Mutations in a nanobody directed at GTP cyclohydrolase

The target was GTP cyclohydrolase from Secundilactobacillus kimchicus.

Target sequence: MVNSLPGEMIDQVWFIIDNDLQGVFPLAKTLTFKLVNDNNRVRYNYYENESLVASFDTPFPYSSEIPEDVWAYDDGESQLILLPAESMQ

Starting nanobody, numbered sequentially rather than by an antibody scheme: QVQLQESGGGLVQAGGSLRLSCAASGHTSSILVMGWFRQAPGKEREFVGAIYTASGYTSYADSVKDRFTISRDNAKNTVYLEMNNLKPEDTAVYYCAANDVVRFGSDPERYYDYWGQGTQVTVSS

Computed backbone of the complex, before any changes:
């Protein structure tokens, strides 16, 4: 659920896409991230075809309640954050 | 494993130009980013610029922007650093670095796993 990911962490997904990934990688409509623990901080790991291709350090404190899998969908008209583990339950 | 070897360093007068080369060998198909760093005597190693293999996009430190250009020859697995309008403060050992993941953060040096041995550039006034 989007409400289980703090708003600033959602904003960080779009910041990464717009400022760090654009022009560096060819971007599909659905972009796959994993949010992992790195020394009690959240690290965003960006995947293409199940391969880790980019990684982003953040100052956000890590919590085990943070969903690991986060998908960003952007088709030019709609922008959505999807939490696949929750939708599969 | 990836091995990196720099070449092309030397002595050059201020205002001059120099081209450094970095040849990559080994498992080079996994490389997603190649970068240049430099270390002046008594200073910490600092980022100079990088090239991303998927797009060819380049980025540069502000201190060298507009004077340095990074390019890549994919057929030879070689990255170049074209340095123009050189200044005495550009004097340093220049290192080539590479990684199989593009990492973003406050300390870019820690995000490169493969390093060359360095080549000396000396800019005389």
């Amino acid at each position: 659920m989007v409400n289980s990911l703090p708003g600033e962490m959602i904003d960080q997904v779009w910041f990464i896409i717009d400022n760090d990934l654009q022009g560096v990688f060819p971007l599909a409509k659905t972009l796959t991230f994993k949010l992992v623990n790195d020394n009690n901080r959240v690290r965003y790991n960006y995947y293409e075809n199940e391969s880790l291709v980019a990684s982003f350090d953040t100052p956000f404190p890590y919590s085990s309640e943070i969903p690991e899998d986060v998908w960003a969908y952007d088709d030019g008209e709609s922008q959505l954050i999807l939490l696949p583990a929750e939708s599969m339950q | 494993q990836v091995q990196l070897q720099e070449s092309g360093g030397g002595l050059v007068q201020a205002g001059g130009s120099l081209r450094l080369s970095c040849a990559a060998s080994g498992h080079t198909s996994s490389i997603l980013v190649m970068g240049w760093f430099r270390q002046a005597p008594g200073k910490e190693r600092e980022f100079v610029g990088a090239i991303y293999t998927a797009s060819g996009y380049t980025s540069y430190a502000d201190s060298v922007k507009d004077r340095f250009t990074i390019s890549r020859d994919n057929a030879k697995n070689t990255v170049y650093l074209e340095m123009n309008n050189l200044k005495p403060e550009d004097t340093a050992v220049y290192y080539c670095a590479a990684n199989d993941v593009v990492r973003f953060g406050s300390d870019p040096e820690r995000y490169y796993d493969y390093w060359g041995q360095g080549t000396q550039v000396t800019v005389s006034s």

All structures and effects on binding described here were predicted by computation, not measured in experiments.

In trial 1, Val101Ser and Gly105Tyr were made in CDR3 of the nanobody, and predicted binding was weaker. Val101 had rested against target Leu52 and Ala54, while Gly105 had only grazed target Asp57. The variant could not be placed reliably, so its contacts were unknown. Serine may have given up a useful hydrophobic contact, or tyrosine may have strained the loop. The starting sequence remained the working design.

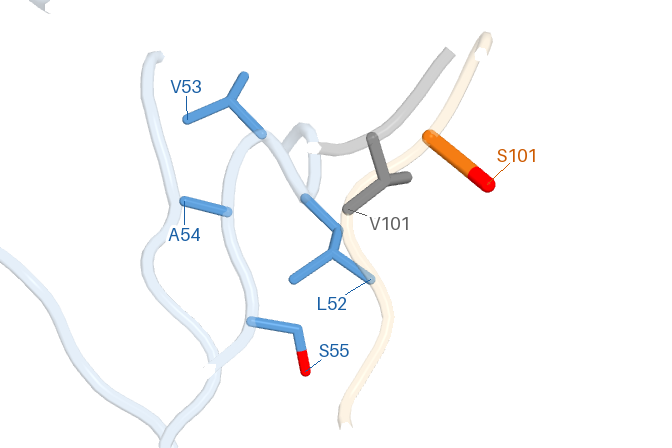
Val101Ser overlaid on the earlier pose, with the old side chain in gray, the new one in orange, and target Leu52, Val53, Ala54 and Ser55 in blue. These views use one predicted model apiece and draw its polar contacts as dashes; the discussion ignores those that don't recur across predictions.

Trial 2 combined Leu32Arg in CDR1 with Ser55Thr in CDR2 and ranked far better. Arg32 preserved the leucine's contact with target Val53 and added a hydrogen bond to the backbone of target Leu52. Thr55 kept the serine's hydrogen bonds to the backbone of target Gly23 and Val24, while its packing spread from target Val24 to Gly23 and Phe25, as suits a side chain with an extra methyl group. Either gain could have been responsible, and both mutations entered the working design.

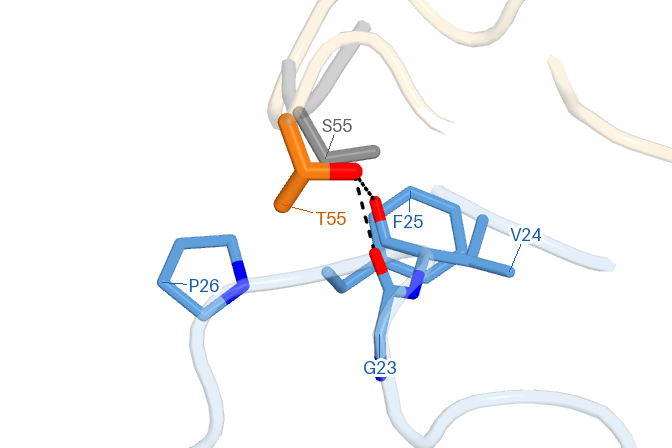
Ser55Thr beside target Gly23, Val24, Phe25 and Pro26.

Tyr52Gln and Phe104Leu, in trial 3, greatly reduced predicted binding. Tyr52 had lain against target Val24. Phe104 had packed against target Asp20 and Phe56, with its main chain hydrogen-bonded to that of target Ser55 and Asp57. No dependable pose emerged for the variant. Removing two aromatic rings plausibly cost packing surface, although their contributions could not be separated.

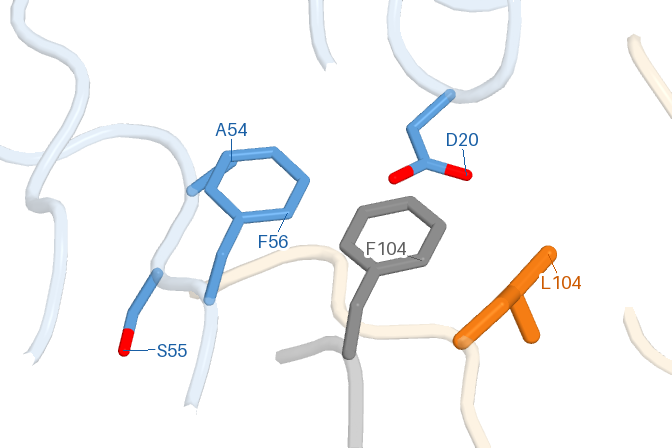
Phe104Leu overlaid on the earlier pose, with target Asp20, Ala54, Ser55 and Phe56.

The variant in trial 4 carried Arg32Tyr and Phe104Met and was expected to be a much weaker binder. Its position on the target was uncertain. Tyrosine may have been unable to reproduce the arginine's hydrogen bond to target Leu52, and flexible methionine may have been a poor substitute for a flat ring against target Asp20 and Phe56.

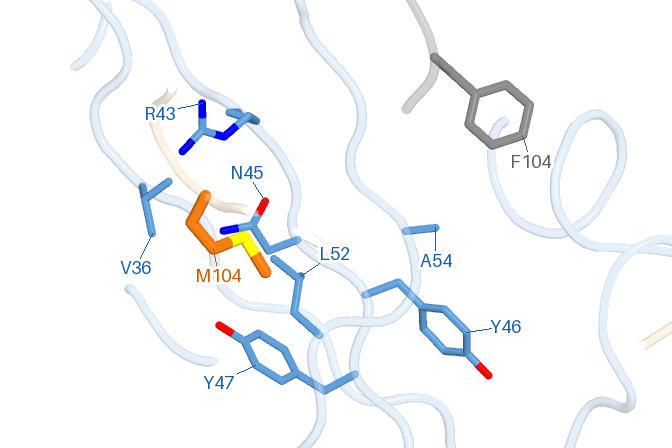
Phe104Met superimposed on the earlier pose, with target residues including Arg43, Tyr46, Leu52 and Ala54.

Trial 5 introduced Gly56Asp in CDR2, and predicted binding improved. Neither residue made a lasting contact with the target, so the contacts did not explain the gain. An effect on loop conformation next to Thr55 was one possibility. Asp56 was carried forward.

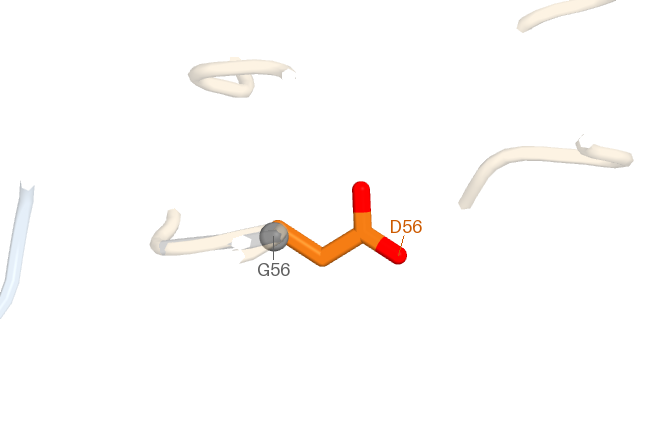
Gly56Asp, with no target residue near enough to be drawn.

With Arg32Gln and Arg103Lys in trial 6, predicted binding was essentially unchanged. Gln32 still touched target Val53 but lacked the hydrogen bond to target Leu52. Arg103 had formed a salt bridge with target Asp57 while lying near the like charge of target Arg43, whereas Lys103 did neither and merely brushed target Ser55. Nanobody Val101 also gained a contact with target Val53. Lost attractions may have been balanced by relieved repulsion and new packing. Neither mutation was kept.

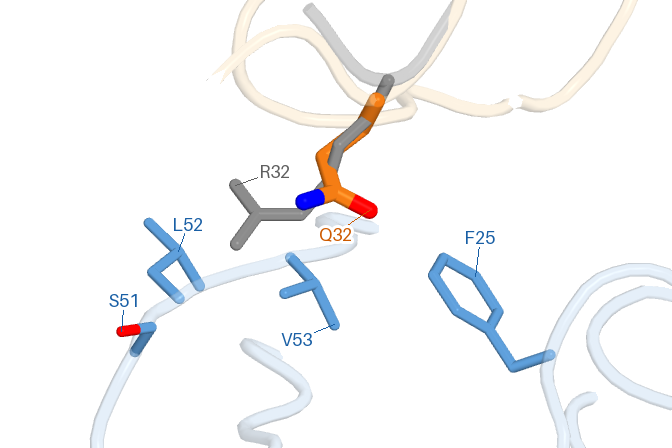
Arg32Gln with target Phe25, Ser51, Leu52 and Val53.

Val101Asn and Val102His, paired in trial 7, were predicted to be strongly deleterious. Between them, the valines had covered target Phe25, Leu52 and Ala54, and the backbone of Val102 had paired with target Val53 and Ser55 in the manner of a β-strand. The variant gave no trustworthy model of the complex, but larger, polar side chains probably suited this hydrophobic patch poorly.

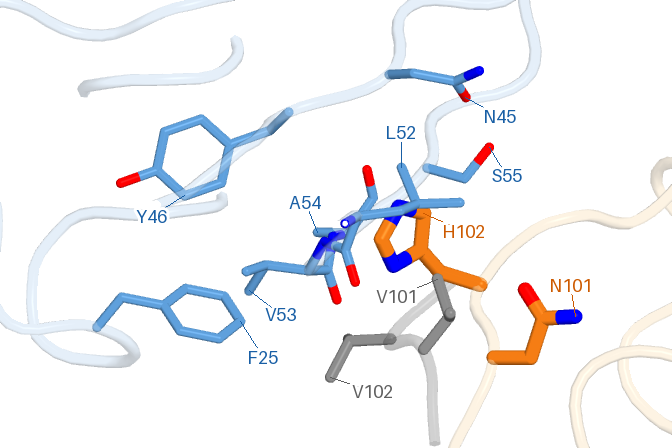
Val101Asn and Val102His overlaid on the earlier pose, with target residues including Phe25, Leu52, Val53 and Ala54.

In trial 8, Phe104His and Tyr111Thr gave stronger predicted binding. His104 retained the packing against target Asp20 and Phe56 and the main-chain bonds to target Ser55 and Asp57. Tyr111 had by then been only in marginal contact with target Asp57, and Thr111 made no persistent contact. A flat but more polar ring may have been a better neighbor for acidic target Asp20, though the gain could not be assigned to either mutation. Both joined the working design.

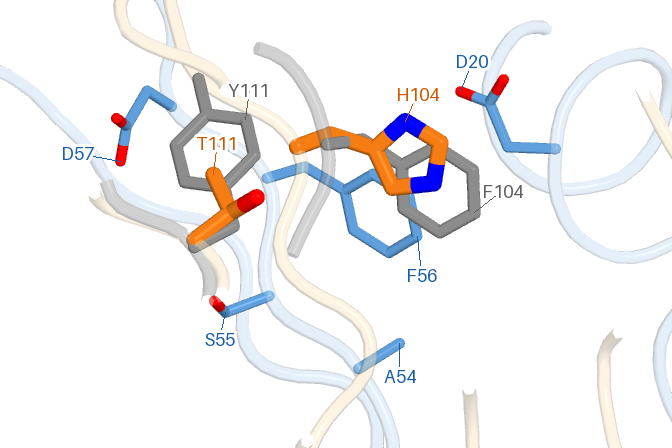
Phe104His and Tyr111Thr with target Asp20, Ala54, Ser55, Phe56 and Asp57.

Thr55Asn alone, in trial 9, ranked far worse. Asparagine maintained the hydrogen bonds to the backbone of target Gly23 and Val24 but no longer packed against target Phe25, and nanobody Tyr57 lost its contact with target Gly23. This suggested that hydrogen bonding was not sufficient here and that the threonine's nonpolar contact also mattered.

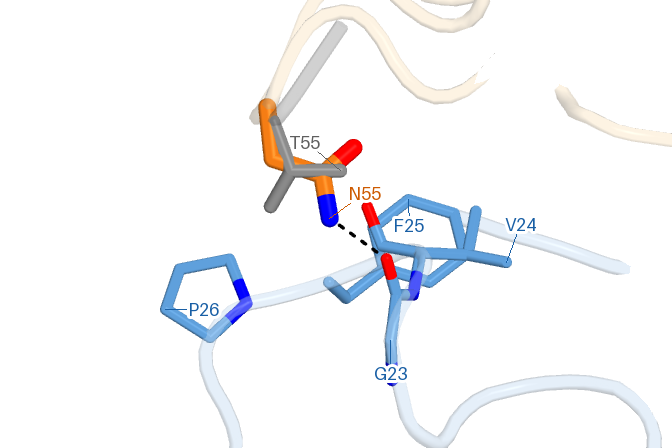
Thr55Asn beside target Gly23, Val24, Phe25 and Pro26.

Trial 10 tested Val102Ile with Arg103Glu, and predicted binding was much weaker. Val102 had sat against target Phe25 and Ala54, whereas Arg103 had scarcely reached target Ser55. Because the variant could not be positioned with confidence, any explanation was tentative. Isoleucine might have crowded the paired strands, or glutamate might have been repelled by target Asp57.

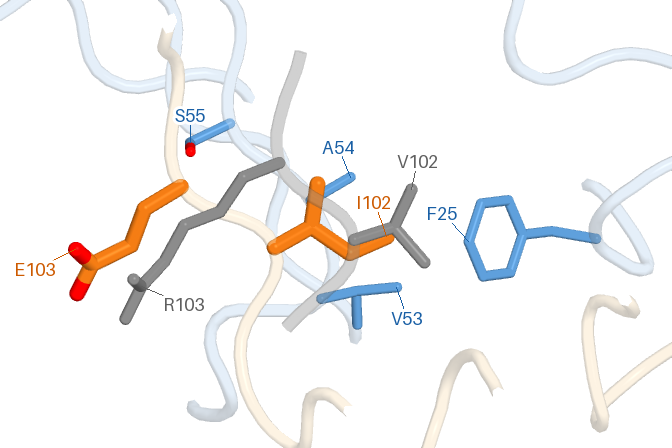
Val102Ile and Arg103Glu superimposed on the earlier pose, with target Phe25, Val53, Ala54 and Ser55.

In trial 11, Thr55Phe was predicted to be deleterious. The ring spread across the target loop from Gly23 to Pro26 but, having no hydroxyl, gave up the hydrogen bonds to its backbone. Nanobody Ala54 also lost contact with target Phe25, as did nanobody Tyr57 with target Gly23. Broader packing at one position apparently did not make up for these losses.

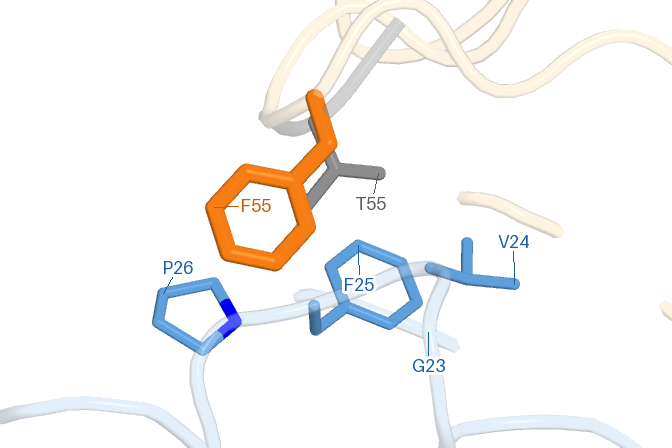
Thr55Phe beside target Gly23, Val24, Phe25 and Pro26.

Arg32Lys and Thr55Ser followed in trial 12 and sharply reduced predicted binding. Lys32 stayed against target Val53 without bonding to target Leu52. The serine kept its hydrogen bonds but lost target Phe25, and nanobody Tyr57 again parted from target Gly23. The losses in CDR2 resembled those seen with asparagine, consistent with a role for the threonine methyl group, although the lysine may have contributed too.

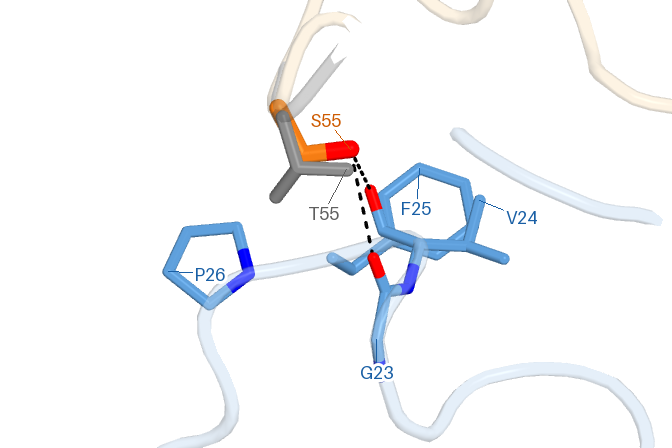
Thr55Ser beside target Gly23, Val24, Phe25 and Pro26.

Trial 13, comprising Val102Ile and His104Asn, ranked worse than the working design. Ile102 had the same partners as valine. Asn104 retained the main-chain bond to target Ser55 and the packing against target Phe56, and still bonded to the backbone of target Asp57, though no longer through main-chain pairing. It also lost the contact with target Asp20. These differences did not establish which mutation carried the cost.

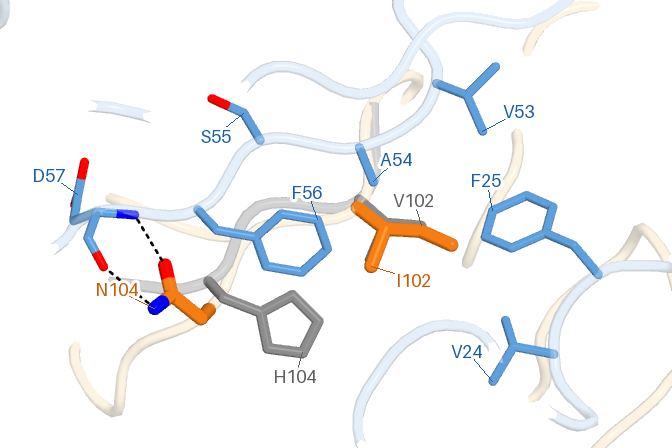
Val102Ile and His104Asn with target Val24, Phe25 and Val53 through Asp57.

Val102Ile was made alone in trial 14, and the variant was expected to be a far weaker binder. Packing against target Phe25 and Ala54 persisted, as did the backbone bonds to target Val53 and Ser55, so the contacts offered no explanation. The site may have had little room for another carbon. Since the penalty was larger than in trial 13, isoleucine could have accounted for that result without any harm from Asn104.

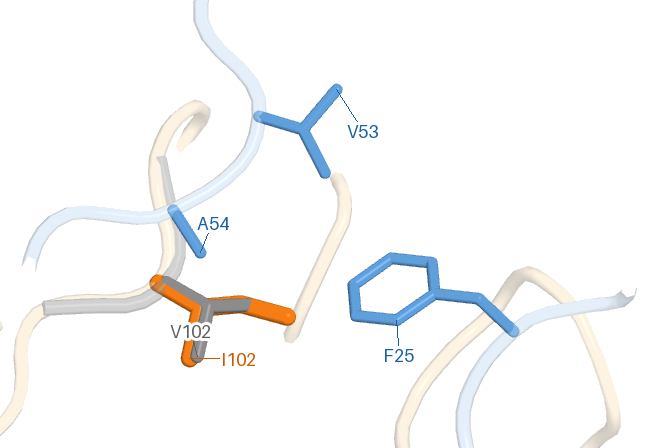
Val102Ile with target Phe25, Val53 and Ala54.

Gly105His, in trial 15, weakened predicted binding. Both residues only skimmed target Asp57, leaving the cause unclear. Glycine allows backbone conformations that other residues disfavor, and a need for that freedom would also fit the result with tyrosine in trial 1.

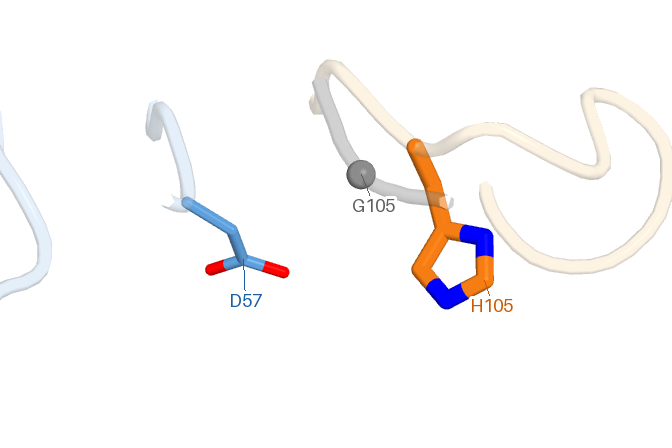
Gly105His near target Asp57.

In trial 16, Tyr57Trp and Arg103Leu ranked much worse. The tryptophan kept the tyrosine's contact with target Val24 but not that with target Gly23, and Leu103, like the arginine, hardly met target Ser55. The bulkier ring may have fitted the target loop less well, or leucine may have been unfavorable at a site with little to pack against. The small change in contacts did not fully explain so large an effect.

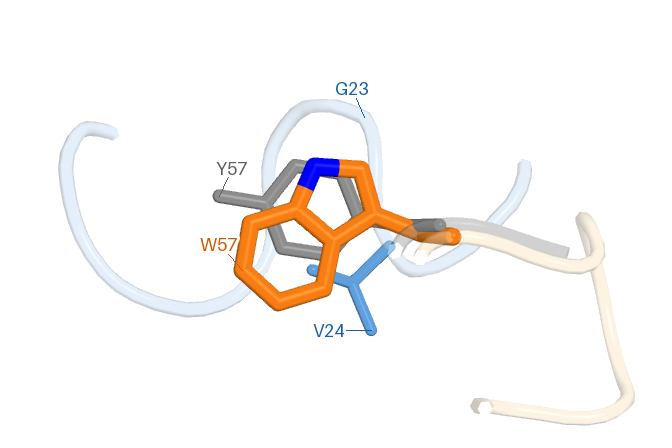
Tyr57Trp with target Gly23 and Val24.

The best design overall was the working design established in trial 8. It carried Leu32Arg, Ser55Thr, Gly56Asp, Phe104His and Tyr111Thr, had a confidently modelled interface, and ranked far better than the starting nanobody.

Final sequence: QVQLQESGGGLVQAGGSLRLSCAASGHTSSIRVMGWFRQAPGKEREFVGAIYTATDYTSYADSVKDRFTISRDNAKNTVYLEMNNLKPEDTAVYYCAANDVVRHGSDPERTYDYWGQGTQVTVSS

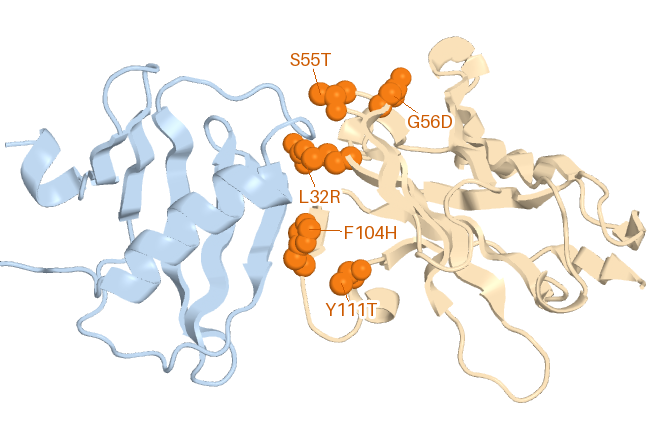
The final complex, with the target in pale blue, the nanobody in pale orange, and the side chains that differ from the start as orange spheres.

Taken together, the predictions favored a binder that engaged both the target strand from Leu52 to Asp57 and the target loop from Gly23 to Phe25. Along the strand, nanobody positions 102 and 104 supplied backbone pairing. The preferred side chains were compact, hydrophobic valines at 101 and 102 and a flat ring at 104, histidine in the best design. Arg32 added packing and a hydrogen bond, although glutamine was tolerated there alongside Lys103. At the target loop, nanobody position 55 did best with threonine, which combined hydrogen bonding with packing against target Phe25, flanked by nanobody Tyr52, Ala54 and Tyr57. Aspartate was favored over glycine at 56 despite having no stable contact.

The predictions argued most directly against isoleucine at 102, asparagine or phenylalanine at 55, and histidine at 105. Less certainly, because the mutations came in pairs, they disfavored polar replacements for the two valines, removal of the rings at 52 and 104, and tryptophan at 57. In general, they favored preserving backbone hydrogen bonds and surrounding them with closely fitting side chains rather than larger ones.